The target was a glutaredoxin domain-containing protein from Actinomycetes.

Target sequence: MPDLTRTMSHRDDALRVVMWTKPGCAACARTEKLLTRHDVPVLEEDMTAEILQFAADMGFREAPVVLGVRPDGTSTWWAGLDFTRIAEFVGLARKERDHV

Starting nanobody, numbered sequentially along the chain: QVQLQESGGGLVQAGGSLRLSCTTSGLSLGRSVLSWFRQAPGEEREFVGAIMWSYRSTDYADSVKGRFTISRDNAKNTFYLQMNSLKTEDTAVYYCAAFDIWLRRRAKPKYYWGQGTQVTVSS

The two are predicted to dock like this:
Amino acid sequence: MPDLTRTMSHRDDALRVVMWTKPGCAACARTEKLLTRHDVPVLEEDMTAEILQFAADMGFREAPVVLGVRPDGTSTWWAGLDFTRIAEFVGLARKERDHV
Amino acid sequence: QVQLQESGGGLVQAGGSLRLSCTTSGLSLGRSVLSWFRQAPGEEREFVGAIMWSYRSTDYADSVKGRFTISRDNAKNTFYLQMNSLKTEDTAVYYCAAFDIWLRRRAKPKYYWGQGTQVTVSS
């Protein structure tokens, strides 16, 4: 198994997804499964007060709260099960692998 | 050392316009969620609006939709709040904020805040 988590710990601009989750969250489980099935590096974190406040401010009302970091250093946030964002990051992961 | 500083506040008549600026240092505006909040005396801080570099679902508070617009100029490390059709209810101290994360250092996600600028709308 390639050690994609080791690569993620050393760079701000490495492709990865960070998910803030809560217990019993079906959307969290499905998001994680779809991303990891397609070799997107995923870090899971427990929901925190700072993330809950940020989510409230942004109008995010669903779990997971998700940060996607792209290879060009840009990022995006989303909440809940978002197939468009999942497909985007799946595509980015395939592109990164093909460059090797 | 992240710093945010608002400018452009002042006194304006109802129906008028004003543009606030938030000059930043120590941030990557392309990674941050850039936002404006306001607080009137005796009130809780109220979200006004936010903008993300690559996501379009960031929204404005219902009370300001259609009147206020957030924009940014990455070259100047500055983002803006354009306020049109101002009402006396818009009187408040306006704060800029950025929400950012430094994953390389395992830093927790964090809001960074400016000091505030007064906007007073007279009838």

All structures and effects described here came from computation, and none was measured in an experiment.

The first candidate carried Thr58Met in the binder's CDR2, where the threonine had no lasting contact with the target. Predicted affinity was essentially unchanged, and the starting design remained the reference. Methionine found no partner either, which probably explains the indifference.

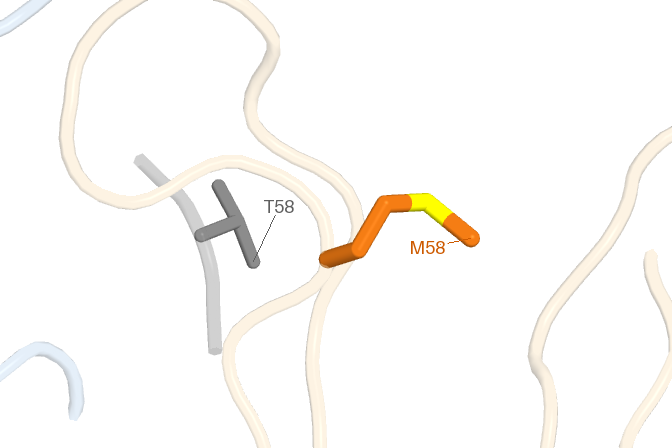
Thr58Met, with the old binder overlaid on the new pose, the old side chain gray and the new one orange; target residues, blue in these close-ups, are too distant to appear. Each close-up shows one of several predicted models, with close polar atoms joined by dashes; a bond that most other predictions lack is treated as absent in the text.

Next came three CDR3 mutations, Arg104Thr, Pro109Phe and Tyr111Arg. Arg104 had formed a salt bridge with the target's Asp12, and Pro109 had rested on its Trp20 and Ile51. Tyr111 had lain against target Phe54 and hydrogen-bonded to Asp57. The modelled interaction got far weaker, and no reliable binding arrangement emerged. With three points of contact altered together, no single mutation could be blamed.

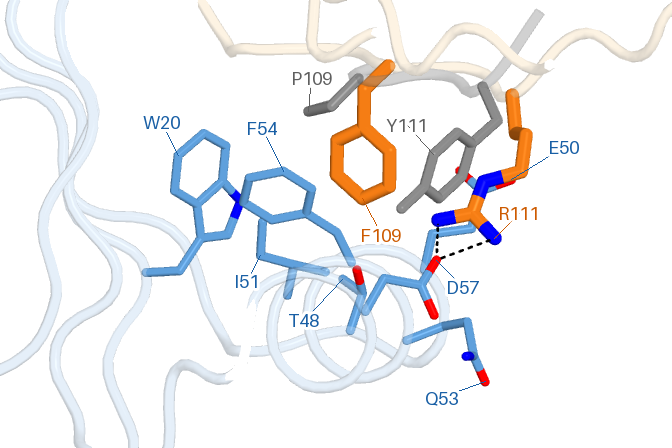
Pro109Phe and Tyr111Arg near target Trp20, Ile51, Phe54 and Asp57.

Leu29Ser changed a CDR1 residue that had no steady partner on the target. Predicted affinity rose, and this candidate became the reference. Serine only grazed target Gly73, but the binder shifted: its Gly30 backbone hydrogen-bonded to target Ser75, and its Arg31 formed a salt bridge with Asp12. Binder Leu103 lost touch with target Val18. The benefit was probably indirect, with a smaller, polar residue letting the loop settle where its neighbors could engage.

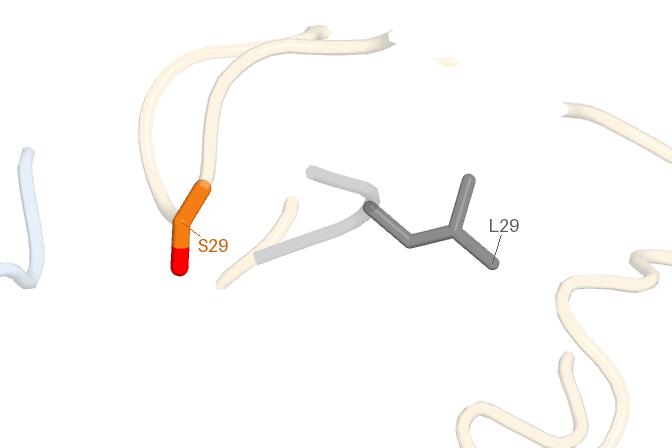
Leu29Ser, with the old binder overlaid on the new pose and no target residue near enough to draw.

Another candidate combined the reversal Ser29Leu with Leu103Val and Pro109Asn in CDR3. Besides the serine's faint contact, this involved Leu103, which leaned on target Arg16, and Pro109, on Trp20 and Ile51. The predicted effect was strongly negative, leaving no trustworthy pose. Undoing the earlier gain may have contributed, as may putting a polar amide against a hydrophobic patch.

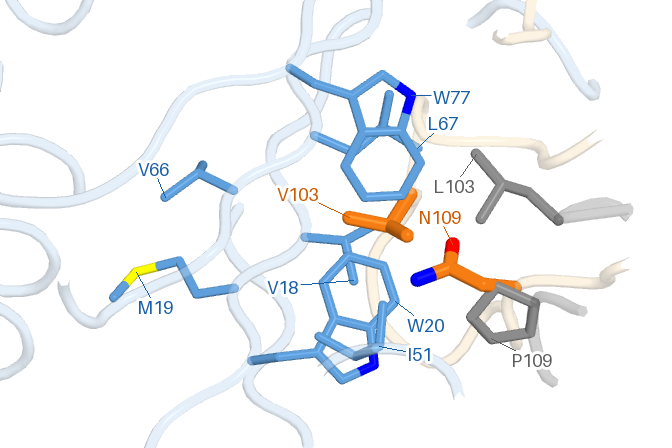
Leu103Val and Pro109Asn, overlaid on the earlier pose, near target Val18, Trp20, Ile51 and Leu67.

Asp59Phe replaced a CDR2 aspartate that brushed the target's Asp57 and Met58. By the model, the candidate was about as likely to bind as the reference, which was kept. The new ring did settle against Met58, so an added hydrophobic contact was apparently not enough in itself.

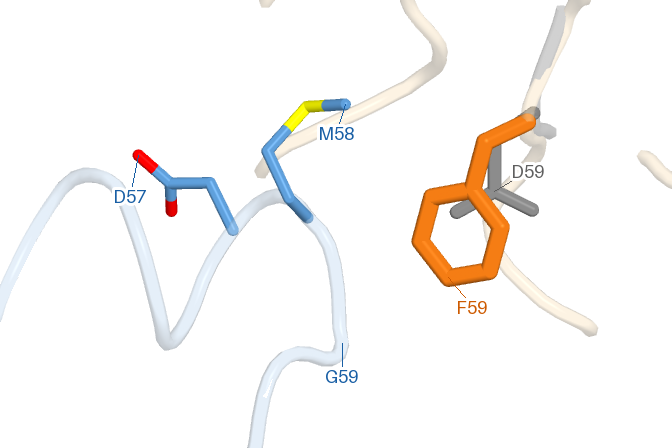
Asp59Phe beside target Asp57, Met58 and Gly59.

Phe99Leu altered a CDR3 residue nestled among target Glu50, Ile51, Phe54 and Trp77. Predicted affinity fell sharply, and the binder could no longer be placed with confidence. Leucine is hydrophobic too, so the site likely depended on the size and flat shape of the phenyl ring, which suit two aromatic neighbors.

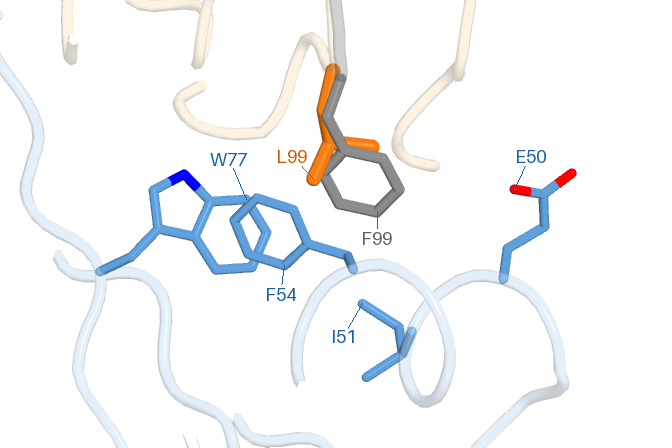
Phe99Leu, overlaid on the earlier pose, among target Glu50, Ile51, Phe54 and Trp77.

In CDR1, Arg31Phe replaced the arginine that held target Asp12 through both a salt bridge and a hydrogen bond to its backbone. The mutation was computed to be unfavorable. Phenylalanine lay against Asp12 and Val69, and in a shifted pose the binder's Met52 and Ile101 reached target Trp77, while Leu103 left Arg16. The new packing seemingly could not make up for the lost charge pairing.

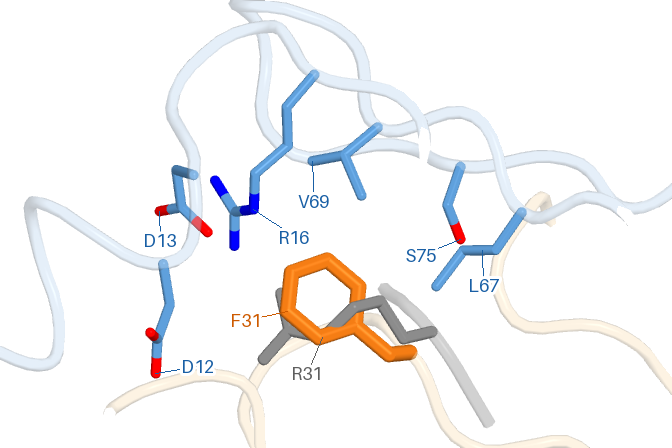
Arg31Phe near target Asp12, Arg16 and Val69.

Tyr111Arg was then tried alone. In the reference, this tyrosine lay along target Gln53 and Phe54 and hydrogen-bonded to Asp57. The modelled interaction became much weaker, with no dependable pose. Arginine could in principle pair with an aspartate, but it probably could not replace a ring that both covered the helix and positioned a hydroxyl. This mutation might alone have accounted for the earlier triple's result.

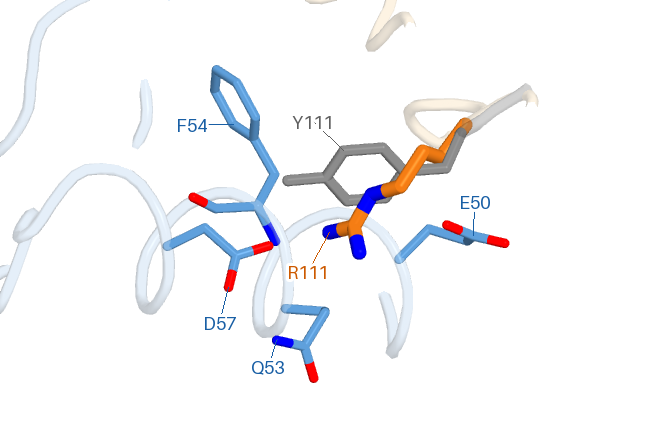
Tyr111Arg, overlaid on the earlier pose, beside target Glu50, Gln53, Phe54 and Asp57.

The following candidate paired Tyr111Arg with Arg104Gly, at a residue that now hydrogen-bonded to target Asp12 through its backbone. It was far less likely to bind, by the model, and again lacked a credible pose. Since losing the tyrosine was already so costly, this revealed little about position 104.

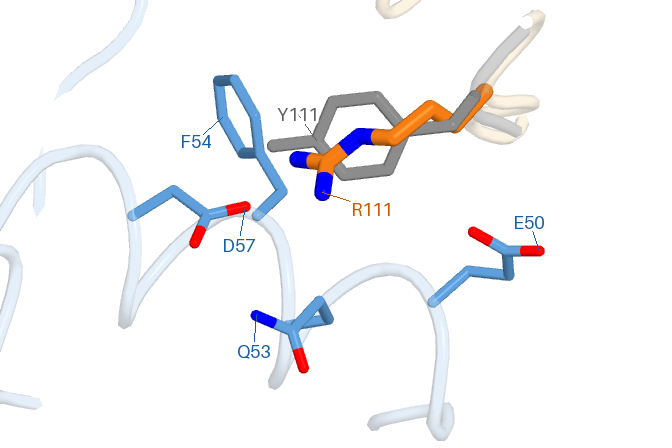
Tyr111Arg from the double mutant, overlaid on the earlier pose, with target Glu50, Gln53, Phe54 and Asp57.

Val33Phe and Ser35Ile in CDR1 were combined with Arg104Lys. Val33 had sat against target Phe54 and Met58, Ser35 had no steady contact, and Arg104 had its backbone bond to Asp12. Predicted affinity dropped steeply, and the complex was left uncertain. Crowding by a large ring where valine had fitted was a plausible cause, though it was not tested separately.

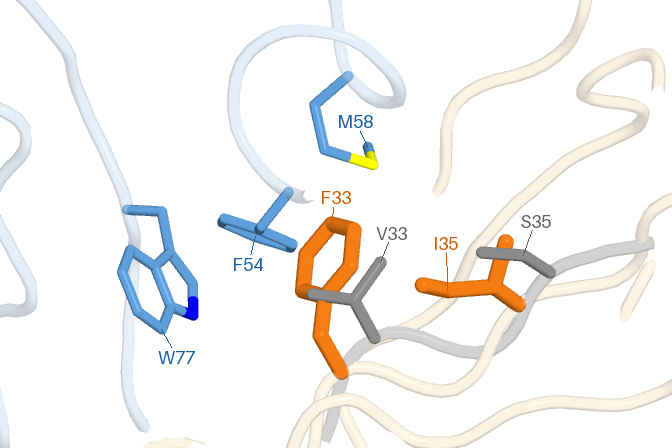
Val33Phe and Ser35Ile near target Phe54, Met58 and Trp77.

Then came Met52Glu in CDR2 with Leu103Ile in CDR3. The methionine had skimmed target Phe60 and Trp77, and the leucine had rested on Arg16. The modelled interaction got stronger, and both mutations passed into a new reference. Glu52 only lightly met target Ser75, Thr76 and Trp77, while Ile103 kept the Arg16 contact. As the pose shifted, binder Ser54 met target Thr74, Ile101 met Leu67, and the Ala107 backbone hydrogen-bonded to Glu45. Better overall seating may explain the gain, which could not be assigned to either mutation.

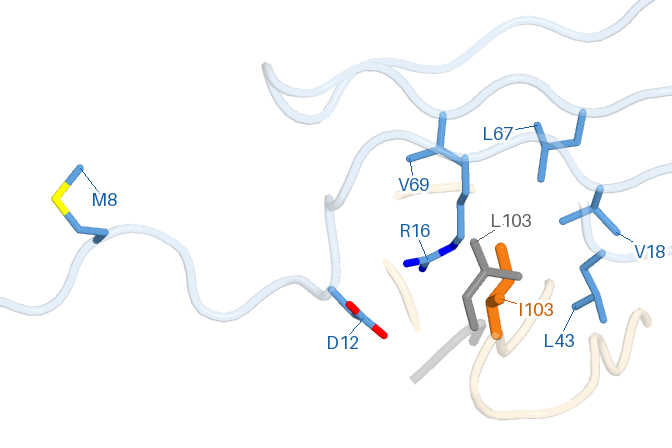
Leu103Ile near target Arg16, Val18, Leu43 and Leu67.

Glu52Thr and Phe99Pro changed that lightly engaged glutamate and the ring lodged among target Glu50, Ile51, Phe54 and Trp77. The pair was computed to be highly unfavorable, and no convincing pose was found. Given the leucine result, position 99 was the likelier culprit: proline removes the aromatic ring and also constrains the backbone.

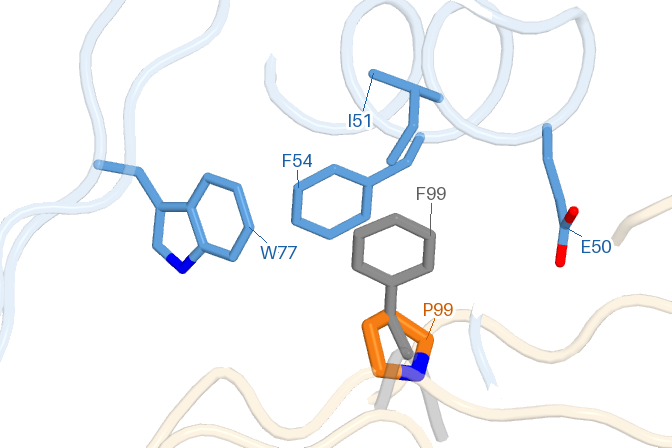
Phe99Pro among target Glu50, Ile51, Phe54 and Trp77.

Gly30Arg, Ser54Asp and Arg106Ala touched all three CDRs. In this reference Gly30 had no steady contact, Ser54 lay against target Thr74, and Arg106 formed a salt bridge with Glu45. The predicted effect was negative. Arg30 reached target Asp72, Gly73 and Ser75, and Asp54 paired with Arg70. However, Ala106 touched nothing, and binder Ala107 also came away from Glu45. Losing that hold may have outweighed the new bonds.

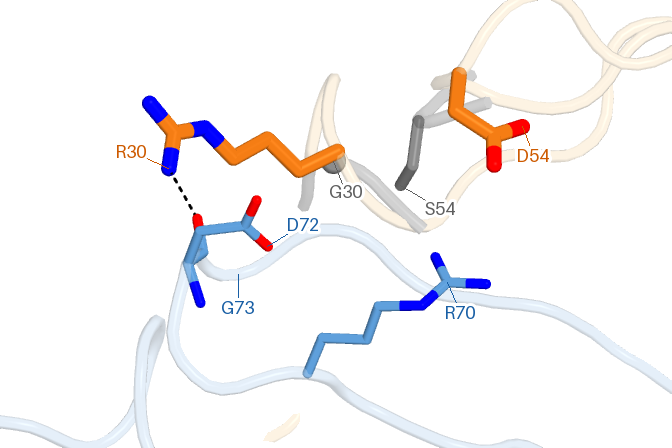
Gly30Arg and Ser54Asp, with the old binder overlaid on the new pose, near target Arg70, Asp72 and Gly73.

Ala107Ile enlarged a CDR3 residue that touched target Glu45 and hydrogen-bonded to it through the backbone. Predicted affinity fell. Isoleucine spread across target Val18, Trp20, Leu43 and Glu45, but the backbone bond disappeared. Binder Arg106 also lost its salt bridge, and Pro109 lost Trp20. In this version of the loop, the extra bulk seemed to come at its neighbors' expense.

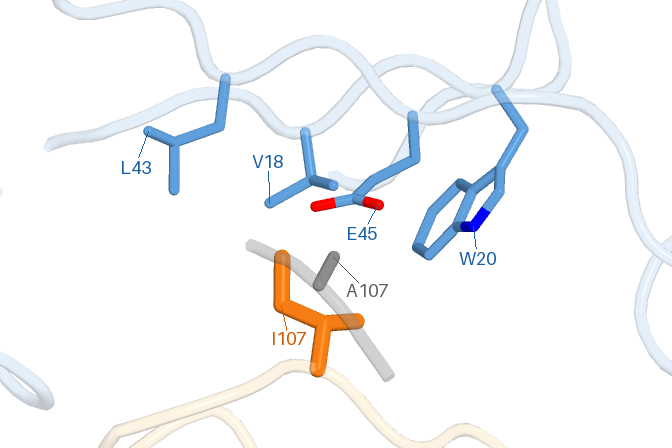
Ala107Ile against target Val18, Trp20, Leu43 and Glu45.

Tyr55Trp, at a CDR2 position with no stable target contact, was tested with Ile103Val, at the residue leaning on target Arg16. By the model, this candidate was much less likely to bind. Trp55 still had no partner, Val103 still met Arg16, and binder Arg31 gained some packing against Asp12. The contacts did not explain so large a loss.

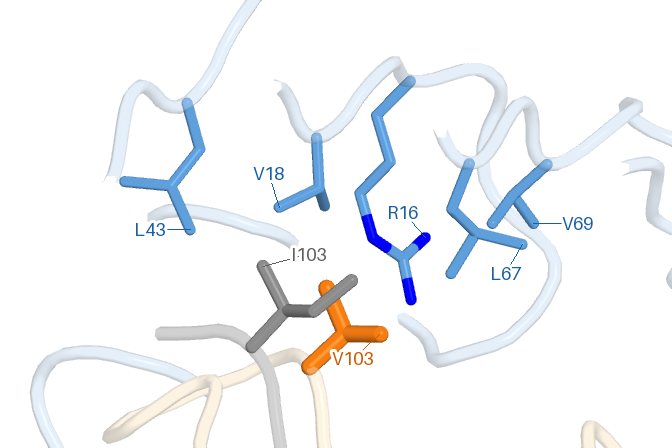
Ile103Val near target Arg16, Val18, Leu43, Leu67 and Val69.

Another candidate brought together Gly30Leu, Phe99Tyr and Ile103Leu. The glycine had no steady partner, the phenylalanine filled its site by target Ile51, Phe54 and Trp77, and the isoleucine touched Arg16. The modelled interaction weakened greatly, and the pose became unreliable. Leucine had served at 103 in earlier references, so suspicion fell on an added hydroxyl in the snug site at 99, or on lost backbone freedom at 30.

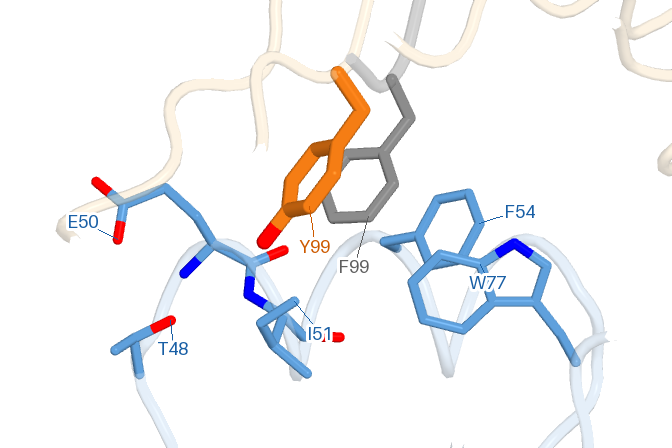
Phe99Tyr among target Thr48, Glu50, Ile51, Phe54 and Trp77.

Ile101Val, Ala107Ile and Pro109Ala all lay in CDR3. Ile101 had contacted target Trp20 and Leu67, Ala107 had held Glu45, and Pro109 had rested on Trp20 and Ile51. Predicted affinity rose, and the triple mutant became the reference. Val101 now touched Leu67 and Trp77, Ala109 kept Ile51, and Ile107 covered Val18, Trp20, Leu43 and Glu45, although binder Arg106 again lost its salt bridge. Ala107Ile had been unfavorable alone, so its context mattered. Trimming one or both of the other residues around Trp20 may have made room for it.

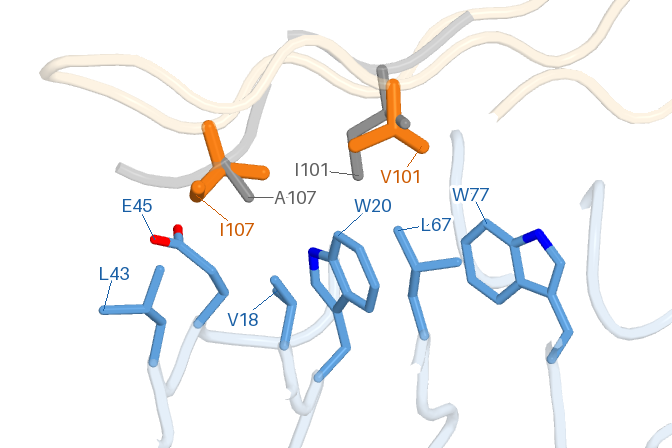
Ala107Ile and Ile101Val with target Val18, Trp20, Leu43, Glu45, Leu67 and Trp77.

Ser54Asp returned alongside Arg104Gly. The serine lay against target Thr74, while the arginine no longer had a steady contact. The predicted effect was neutral, and the reference stood. Asp54 again formed a salt bridge with target Arg70, binder Gly30 made a backbone-to-backbone hydrogen bond with Ser75, and Gly104 touched nothing. The new salt bridge may have only repaid the lost Thr74 contact and the cost of stripping water from two charges.

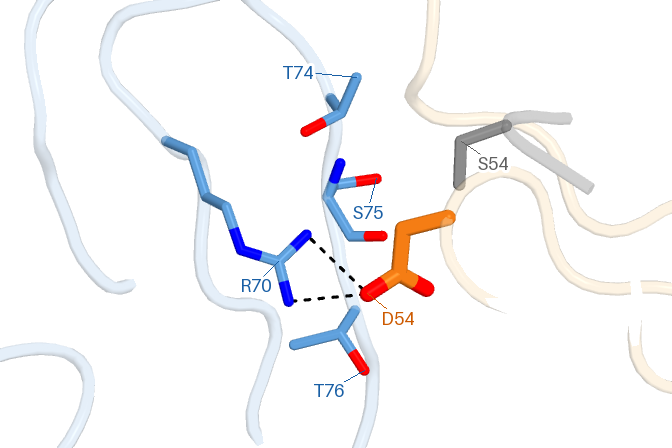
Ser54Asp near target Arg70, Thr74, Ser75 and Thr76.

The best design overall therefore carried Leu29Ser, Met52Glu, Ile101Val, Leu103Ile, Ala107Ile and Pro109Ala. Its predicted affinity was far above that of the start, and its interface was modelled with confidence.

Final sequence: QVQLQESGGGLVQAGGSLRLSCTTSGLSSGRSVLSWFRQAPGEEREFVGAIEWSYRSTDYADSVKGRFTISRDNAKNTFYLQMNSLKTEDTAVYYCAAFDVWIRRRIKAKYYWGQGTQVTVSS

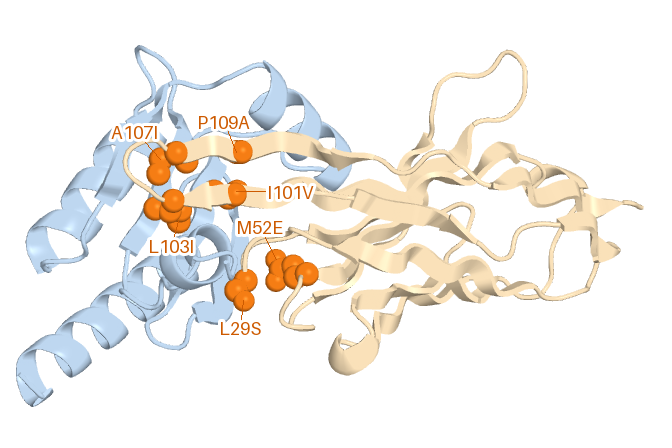
The final complex, with the target pale blue, the binder pale orange and the mutated side chains as orange spheres.

Taken together, the predictions favored a binder anchored by two aromatic residues: Phe99 among the target's Ile51, Phe54 and Trp77, and Tyr111 along its helix, hydrogen-bonded to Asp57. Every candidate that replaced either fared far worse. Around them, the binder's compact Val33 and Ala50 met target Met58, and its framework Phe37 and Phe47 lay against Asp57.

On the target's hydrophobic sheet, the predictions favored aliphatic side chains sized as a group, with Ile107 over Val18, Trp20 and Leu43, accompanied by the smaller Val101 and Ala109. Binder Ile103 lay against target Arg16. In CDR1 they favored a small, polar Ser29 and a positive Arg31 facing target Asp12, with the Gly30 backbone between them bonded to target Ser75. Binder Arg56 remained close to the like-charged target Arg70, a possible weakness that went untested.

The changes to avoid, by the model, were replacing either aromatic anchor, trading Arg31 for a hydrophobic ring, and enlarging position 107 on its own. Bulk at 33 and valine at 103 were also suspect, though seen only in combinations. Extra contacts from positions 54 and 59 brought no predicted gain in the candidates that tried them.